Q: The target is the Fe2OG dioxygenase domain of PKHD-type hydroxylase A9601_13531 from Prochlorococcus marinus.

Target sequence: LIHGIMFTKSQKNMGYGRHVDNPFMSSGRSDLSFTISLTPKDLYEGGELIIETINSENKFKLNAGEIIIYPSTYLHSVEKILSGERIVCVGWIES

Starting minibinder: SNAIYLFKYPGEVKNIKDQIKVLENGLKQAEEMKKETKDKDDIEELDLIIEAFKQLIEILKKLLQ

All structures and binding outcomes here are computed, not measured.

The first step makes four binder mutations: Asn2Leu, Ala3Ser, Tyr5Met and Phe7Trp. Asn2 and Ala3 graze the target, while Tyr5 and Phe7 form backbone hydrogen bonds with target Ile69 and Ile67, respectively. What's the verdict?

A: Unfavourable, with far weaker predicted binding. No reliable pose emerges, so the loss cannot be traced to one contact or mutation. The starting design remains the baseline.

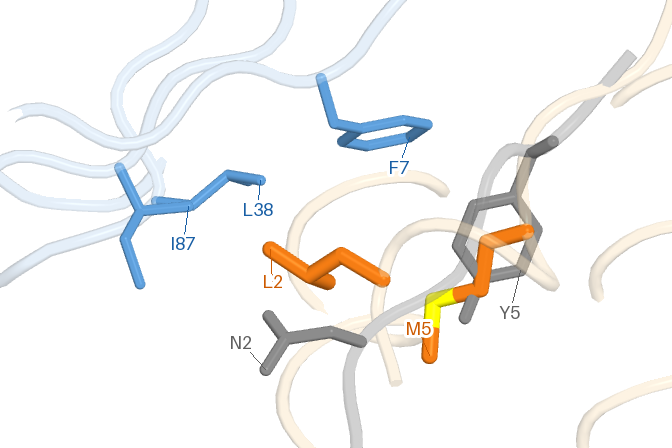
Asn2Leu and Tyr5Met with the old binder overlaid on the new pose, showing old side chains in gray, new ones in orange and target Phe7, Leu38 and Ile87 in blue. Throughout, dashed lines are the polar contacts of just the one model drawn; the text goes by what most predictions agree on, which may be fewer bonds.

Q: Binder Ile4, in a loop, nestles among target Ile51, Asn58, Phe60, Ile68, Tyr70 and Tyr74. True or false: Ile4Tyr binds about as well as the baseline?

A: False; it is predicted to bind far worse, and its placement becomes uncertain. This largely hydrophobic patch probably suits a compact aliphatic group better than a long ring with a polar tip.

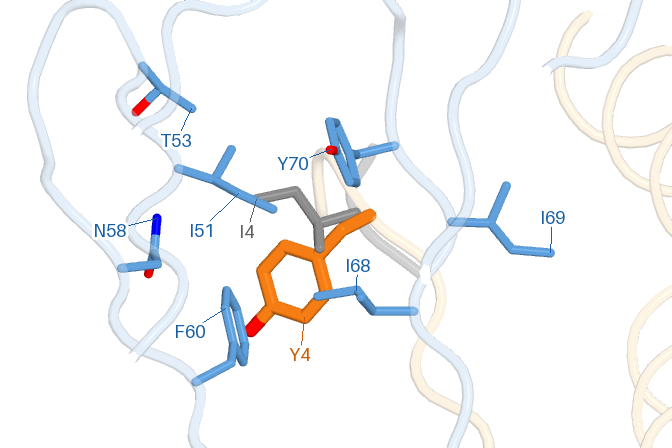
Ile4Tyr among target Ile51, Phe60, Ile68 and Tyr70.

Q: Next come Ala3Pro, Tyr5Trp, Lys8Arg and Gln19Arg. Ala3 grazes target Tyr74, Tyr5 pairs with target Ile69, Lys8 lies against target Glu66, and Gln19, in the first helix, hydrogen-bonds to the backbone of target Gly65. What's the effect?

A: Positive. Predicted binding improves, and all four enter the baseline. Pro3 rests on target Tyr74, Trp5 keeps the backbone bond, Arg8 forms a salt bridge with target Glu66, and Arg19 shifts to target Leu38. A stiffer loop and the charge pairing may help, but this step isolates neither.

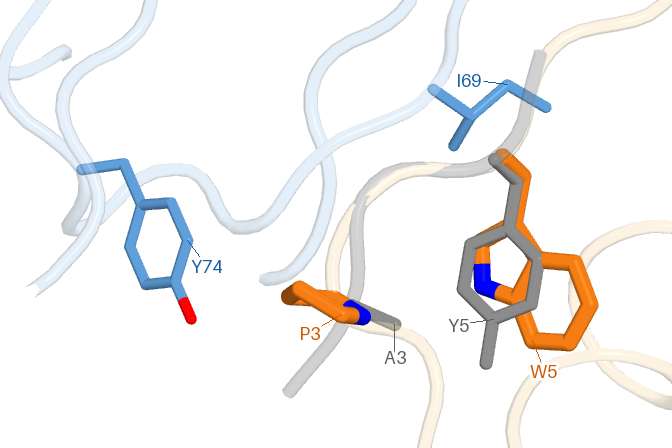
Ala3Pro and Tyr5Trp beside target Ile69 and Tyr74.

Q: Ile49, in the binder's second helix, touches target Ile69. Is Ile49Met an upgrade?

A: No, a large predicted downgrade. Methionine still reaches Ile69, though binder Arg8 loses its packing against target Glu66. The contacts hardly explain so large a drop; perhaps branched isoleucine fits more firmly than a flexible chain.

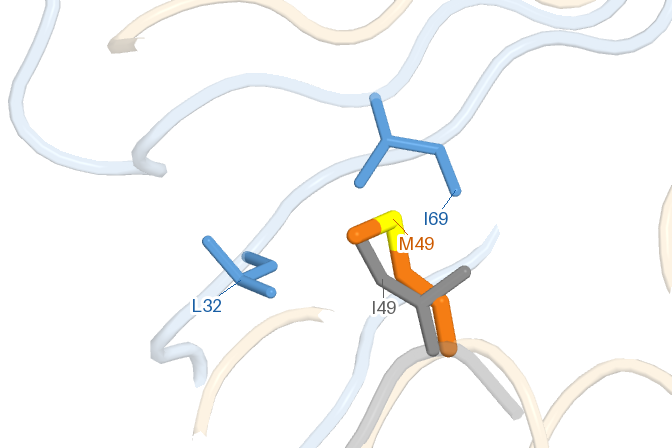
Ile49Met beside target Leu32 and Ile69.

Q: Binder Pro3, Trp5, Tyr9 and Arg19 meet target Tyr74, Ile69, Gly65 and Leu38, respectively. What's the verdict on Pro3Thr, Trp5Tyr, Tyr9Phe and Arg19Gln together?

A: Neutral. Predicted binding is about the same, so the baseline stays. Thr3 makes only glancing contact, Tyr5 keeps the strand pairing, Phe9's backbone bonds to target Glu66, and Gln19 bonds to target Gly65. Binder Val22 loses its packing, so gains and losses may cancel.

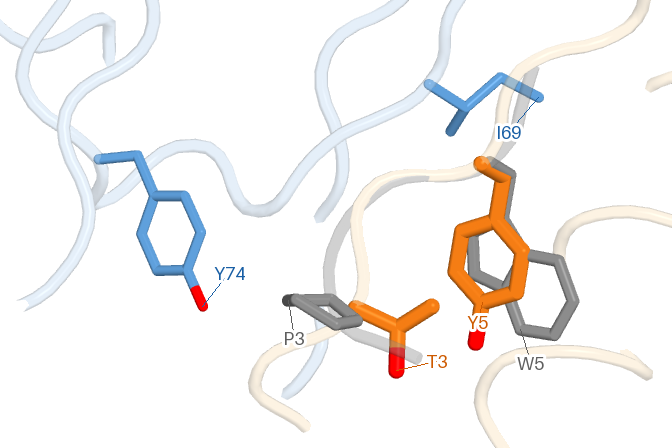
Pro3Thr and Trp5Tyr beside target Ile69 and Tyr74.

Q: Pro3Ala, Trp5Tyr and Arg19Gln restore the starting residues facing target Tyr74, Ile69 and Leu38, while Asn15Thr changes a loop residue with no lasting target contact. True or false: this variant and the baseline bind about equally?

A: True, as modelled, and nothing is carried forward. Ala3 only brushes the target, Tyr5 keeps its backbone bond, and Gln19 returns to target Gly65. Of the four earlier mutations only Lys8Arg survives here, which hints that it helps, although Asn15Thr clouds the comparison.

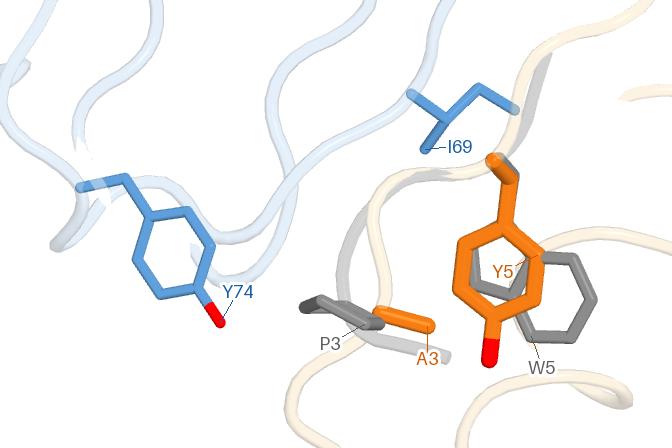
Pro3Ala and Trp5Tyr beside target Ile69 and Tyr74.

Q: Trp5, in the binder's strand, pairs with the backbone of target Ile69. What's the effect of Trp5Tyr alone?

A: Neutral in the prediction, so Trp5 stays. Tyrosine makes the same hydrogen bond. Because that bond uses main-chain atoms, either aromatic side chain seems to serve.

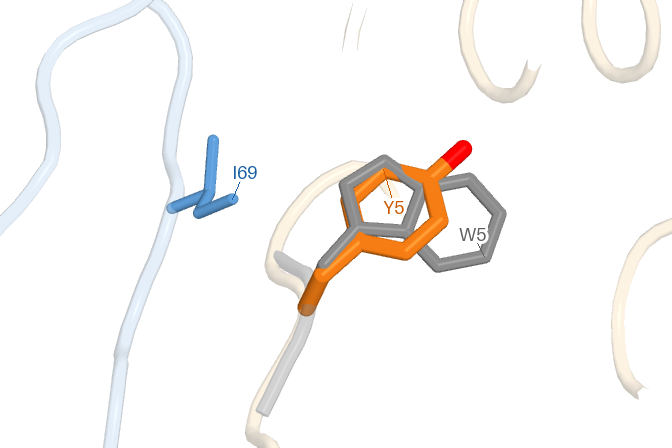
Trp5Tyr beside target Ile69.

Q: Binder Tyr9, in the loop after the strand, lies against target Gly65. Is Tyr9Arg an upgrade?

A: No, a steep predicted downgrade, with no dependable pose. A flat ring may cover the backbone exposed at glycine better than a flexible, charged chain does. That would fit phenylalanine being tolerated here in an earlier combination.

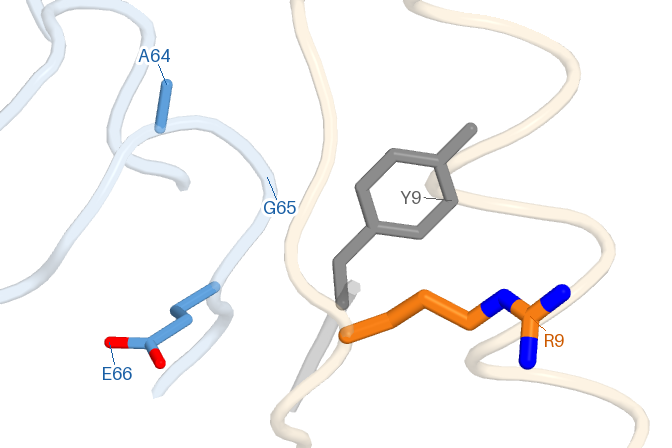
Tyr9Arg beside target Ala64, Gly65 and Glu66.

Q: Binder Phe7 pairs with the backbone of target Ile67 and presses against both Ile67 and Ile69. What's the verdict on Phe7Ile?

A: Unfavourable, with far weaker binding expected. The backbone bond survives, but both packing contacts go, and binder Leu6 loses target Phe60. Hydrophobicity alone appears insufficient; the ring's reach and breadth probably matter.

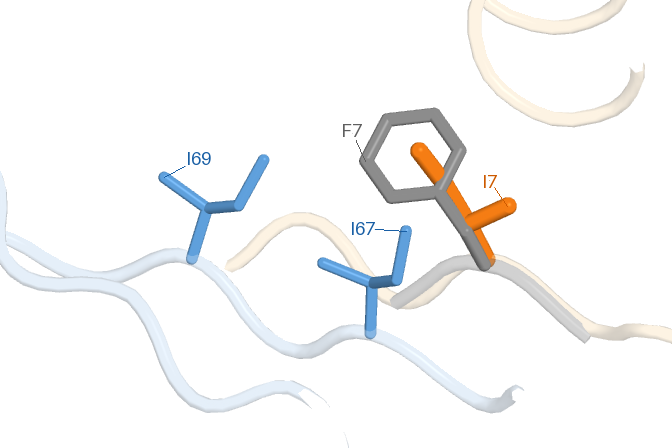
Phe7Ile beside target Ile67 and Ile69.

Q: Now take Leu6Ile, Arg19Phe, Val22Tyr and Leu56Tyr. Leu6 touches target Phe60 and Ile68, Arg19 target Leu38, Val22 target Gly65 and Ile67, and Leu56 target Ile2, Ile5 and Phe34. True or false: binding stays about equal?

A: False; the variant is predicted to bind far worse and has no trustworthy pose. Three new rings could crowd the helices against the target, but no single mutation can be blamed.

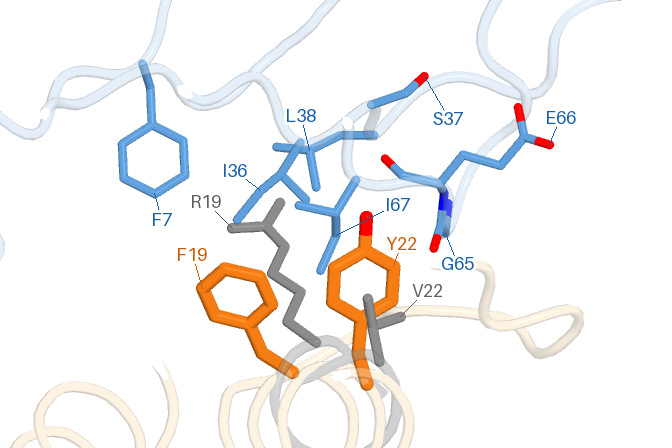
Val22Tyr and Arg19Phe near target Ile36, Leu38, Gly65 and Ile67.

Q: Gly26, in the binder's first helix, has no consistent target contact. What's the effect of Gly26Ala?

A: Positive. Computed binding improves, and Ala26 joins the baseline. It just brushes target Ile67, while binder Phe53 gains contact with target Ile69. Alanine favours helices more than glycine does, so it may steady this one while filling a small gap.

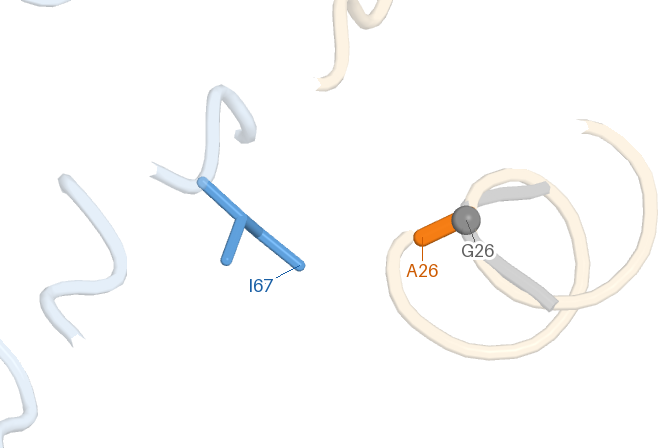
Gly26Ala beside target Ile67.

Q: Binder Arg8 pairs with target Glu66, Arg19 touches target Leu38, Leu27 has no regular target partner, and Phe53 covers target Ile67 and Ile69. Is combining Arg8Lys, Arg19Tyr, Leu27Ile and Phe53Tyr an upgrade?

A: No, more of a predicted sidegrade, and it is not kept. Lys8 retains the salt bridge, Tyr53 retains both isoleucines, and Ile27 stays off the target. Tyr19 adds packing and hydrogen bonds around target Ile36, Ser37 and Gly65, but binder Phe7 loses its packing, possibly offsetting that gain.

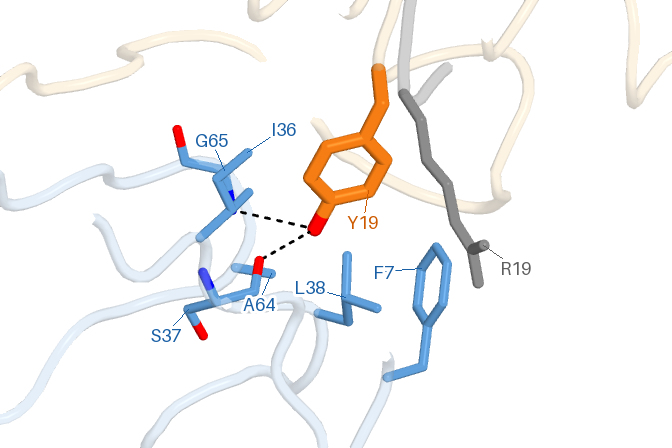
Arg19Tyr near target Ile36, Ser37, Leu38 and Gly65.

Q: Leu23, in the binder's first helix, only skims target Ile36 and Ile67. True or false: Leu23Asn and the baseline bind about equally?

A: True, by prediction, so Leu23 remains. Asparagine skims the same pair, though binder Leu56 loses target Ile5 and Phe34. Position 23 seems peripheral enough to accept a polar group.

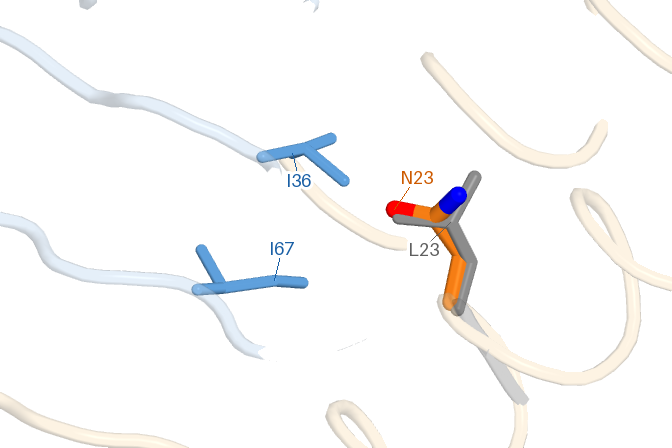
Leu23Asn beside target Ile36 and Ile67.

Q: Leu27, in the same helix, makes no sustained contact with the target. What's the verdict on Leu27Ile alone?

A: Favourable: predicted binding improves slightly, and this becomes the baseline. Ile27 also stays clear of the target, so the contacts don't explain it. A subtle change in the binder's own packing is possible, small enough to be masked in the earlier combination.

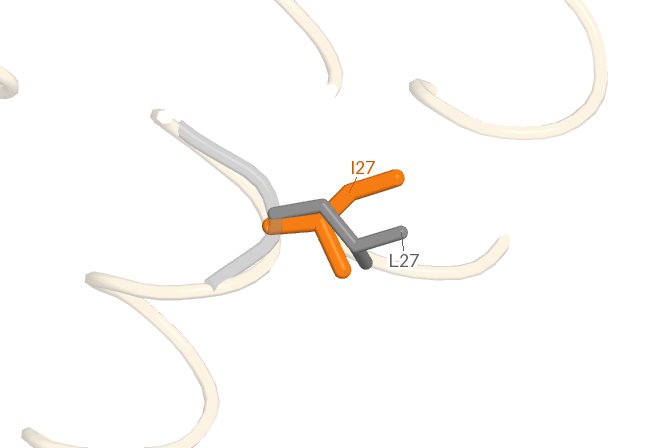
Leu27Ile, with no target residue close enough to be drawn.

Q: Leu56, in the binder's second helix, sits against target Ile2, Ile5 and Phe34. What's the effect of Leu56Trp?

A: Neutral for modelled binding, and Leu56 stays. Tryptophan keeps target Ile2 and Ile5 and trades Phe34 for Cys89, suggesting room for a larger hydrophobic group. Binder Arg8 loses its salt bridge without a net cost, so that pairing may be dispensable.

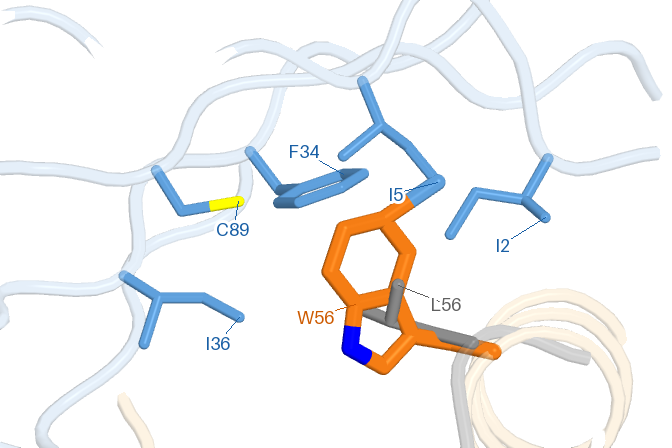
Leu56Trp among target Ile2, Ile5, Phe34 and Cys89.

Q: Binder Arg19 now lies against the target's Phe7 and Leu38. Is Arg19Tyr by itself an upgrade?

A: No, a predicted sidegrade that leaves the baseline unchanged. Tyrosine touches target Ile36, Leu38 and Gly65 and hydrogen-bonds to the backbone at Ser37 and Gly65. Binder Val22, Gln55 and Leu56 lose some packing, however, so the richer local contacts may be paid for elsewhere.

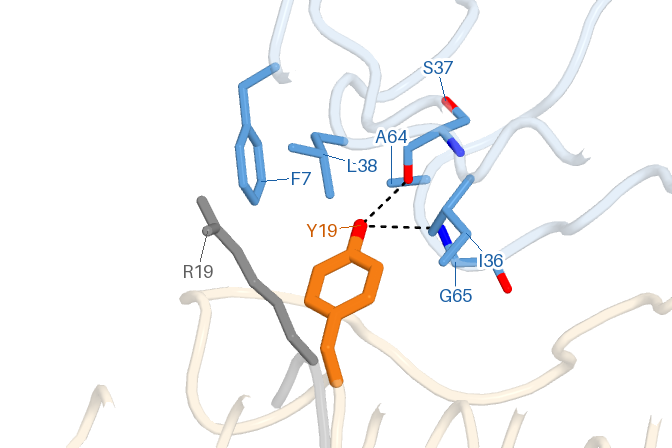
Arg19Tyr near target Phe7, Ile36, Ser37, Leu38 and Gly65.

Q: The binder's Phe7 still spans target Ile67 and Ile69. What's the verdict on Phe7Val?

A: Unfavourable, with weaker predicted binding. Valine keeps the backbone bond and touches target Ile67 but misses Ile69, and binder Leu6 again loses target Phe60. Like isoleucine, it suits a strand yet seems too short to replace the ring.

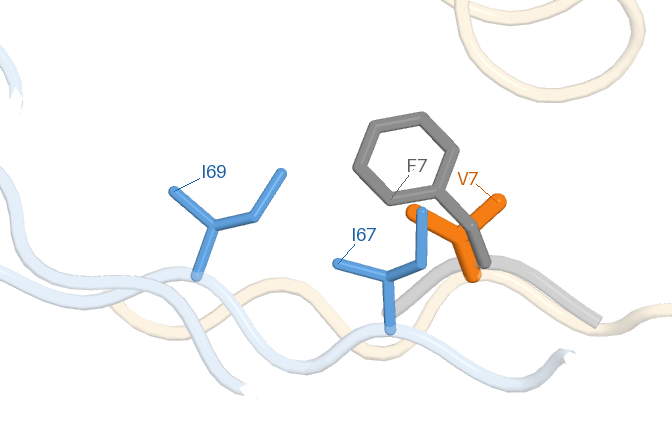
Phe7Val beside target Ile67 and Ile69.

Q: Ala52, in the binder's second helix, touches target Ile2 and Ile93. True or false: Ala52Gln binds about as well as the baseline?

A: True, the two are predicted to bind about equally, and Ala52 stays. Glutamine keeps both contacts and hydrogen-bonds to the backbone of target Leu1 and Ile2. Binder Gln55 loses its own bond to Ile2, so one glutamine may simply take over from the other.

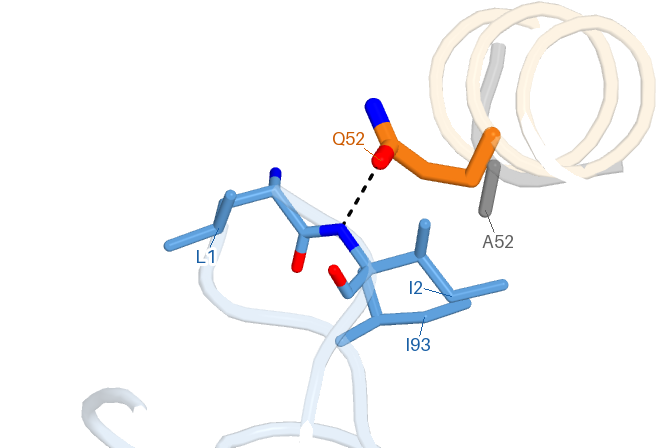
Ala52Gln beside target Leu1, Ile2 and Ile93.

Q: Which design comes out best overall?

A: The one carrying Ala3Pro, Tyr5Trp, Lys8Arg, Gln19Arg, Gly26Ala and Leu27Ile. It is predicted to bind far better than the start, with a confidently modelled interface.

Its sequence: SNPIWLFRYPGEVKNIKDRIKVLENAIKQAEEMKKETKDKDDIEELDLIIEAFKQLIEILKKLLQ

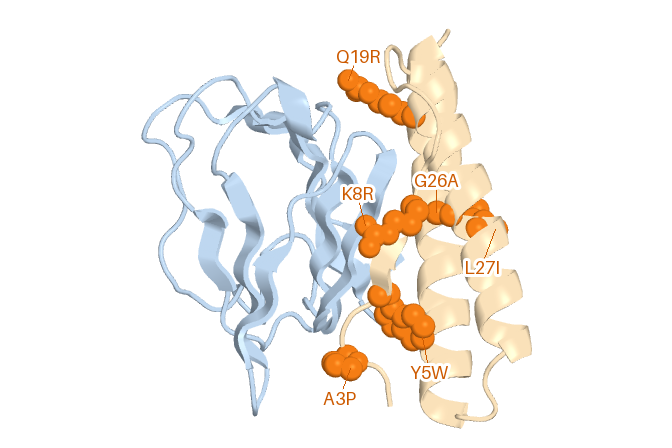
The whole final complex, with the target in pale blue, the binder in pale orange and side chains that differ from the start as orange spheres.

Q: What does this target want from a binder?

A: The predictions favour a short strand whose backbone, at positions 5 and 7, pairs with target Ile69 and Ile67, surrounded by well-fitted hydrophobic side chains. On the binder, that means isoleucine at 4 against target Ile51, Phe60 and Ile68, phenylalanine at 7 across target Ile67 and Ile69, an aromatic ring at 9 near target Gly65, and isoleucine at 49 on target Ile69. In the first helix they favour alanine at 26 and, slightly, isoleucine at 27, despite little or no target contact.

There is more freedom elsewhere. Position 5 takes tyrosine or tryptophan, arginine or lysine at 8 can pair with target Glu66, and the binder tolerates Tyr19, Asn23, Gln52 or Trp56 without a predicted gain. The predictions argue against tyrosine at 4, short branched residues at 7, arginine at 9 and methionine at 49, and suggest caution about adding several bulky rings to the helices at once.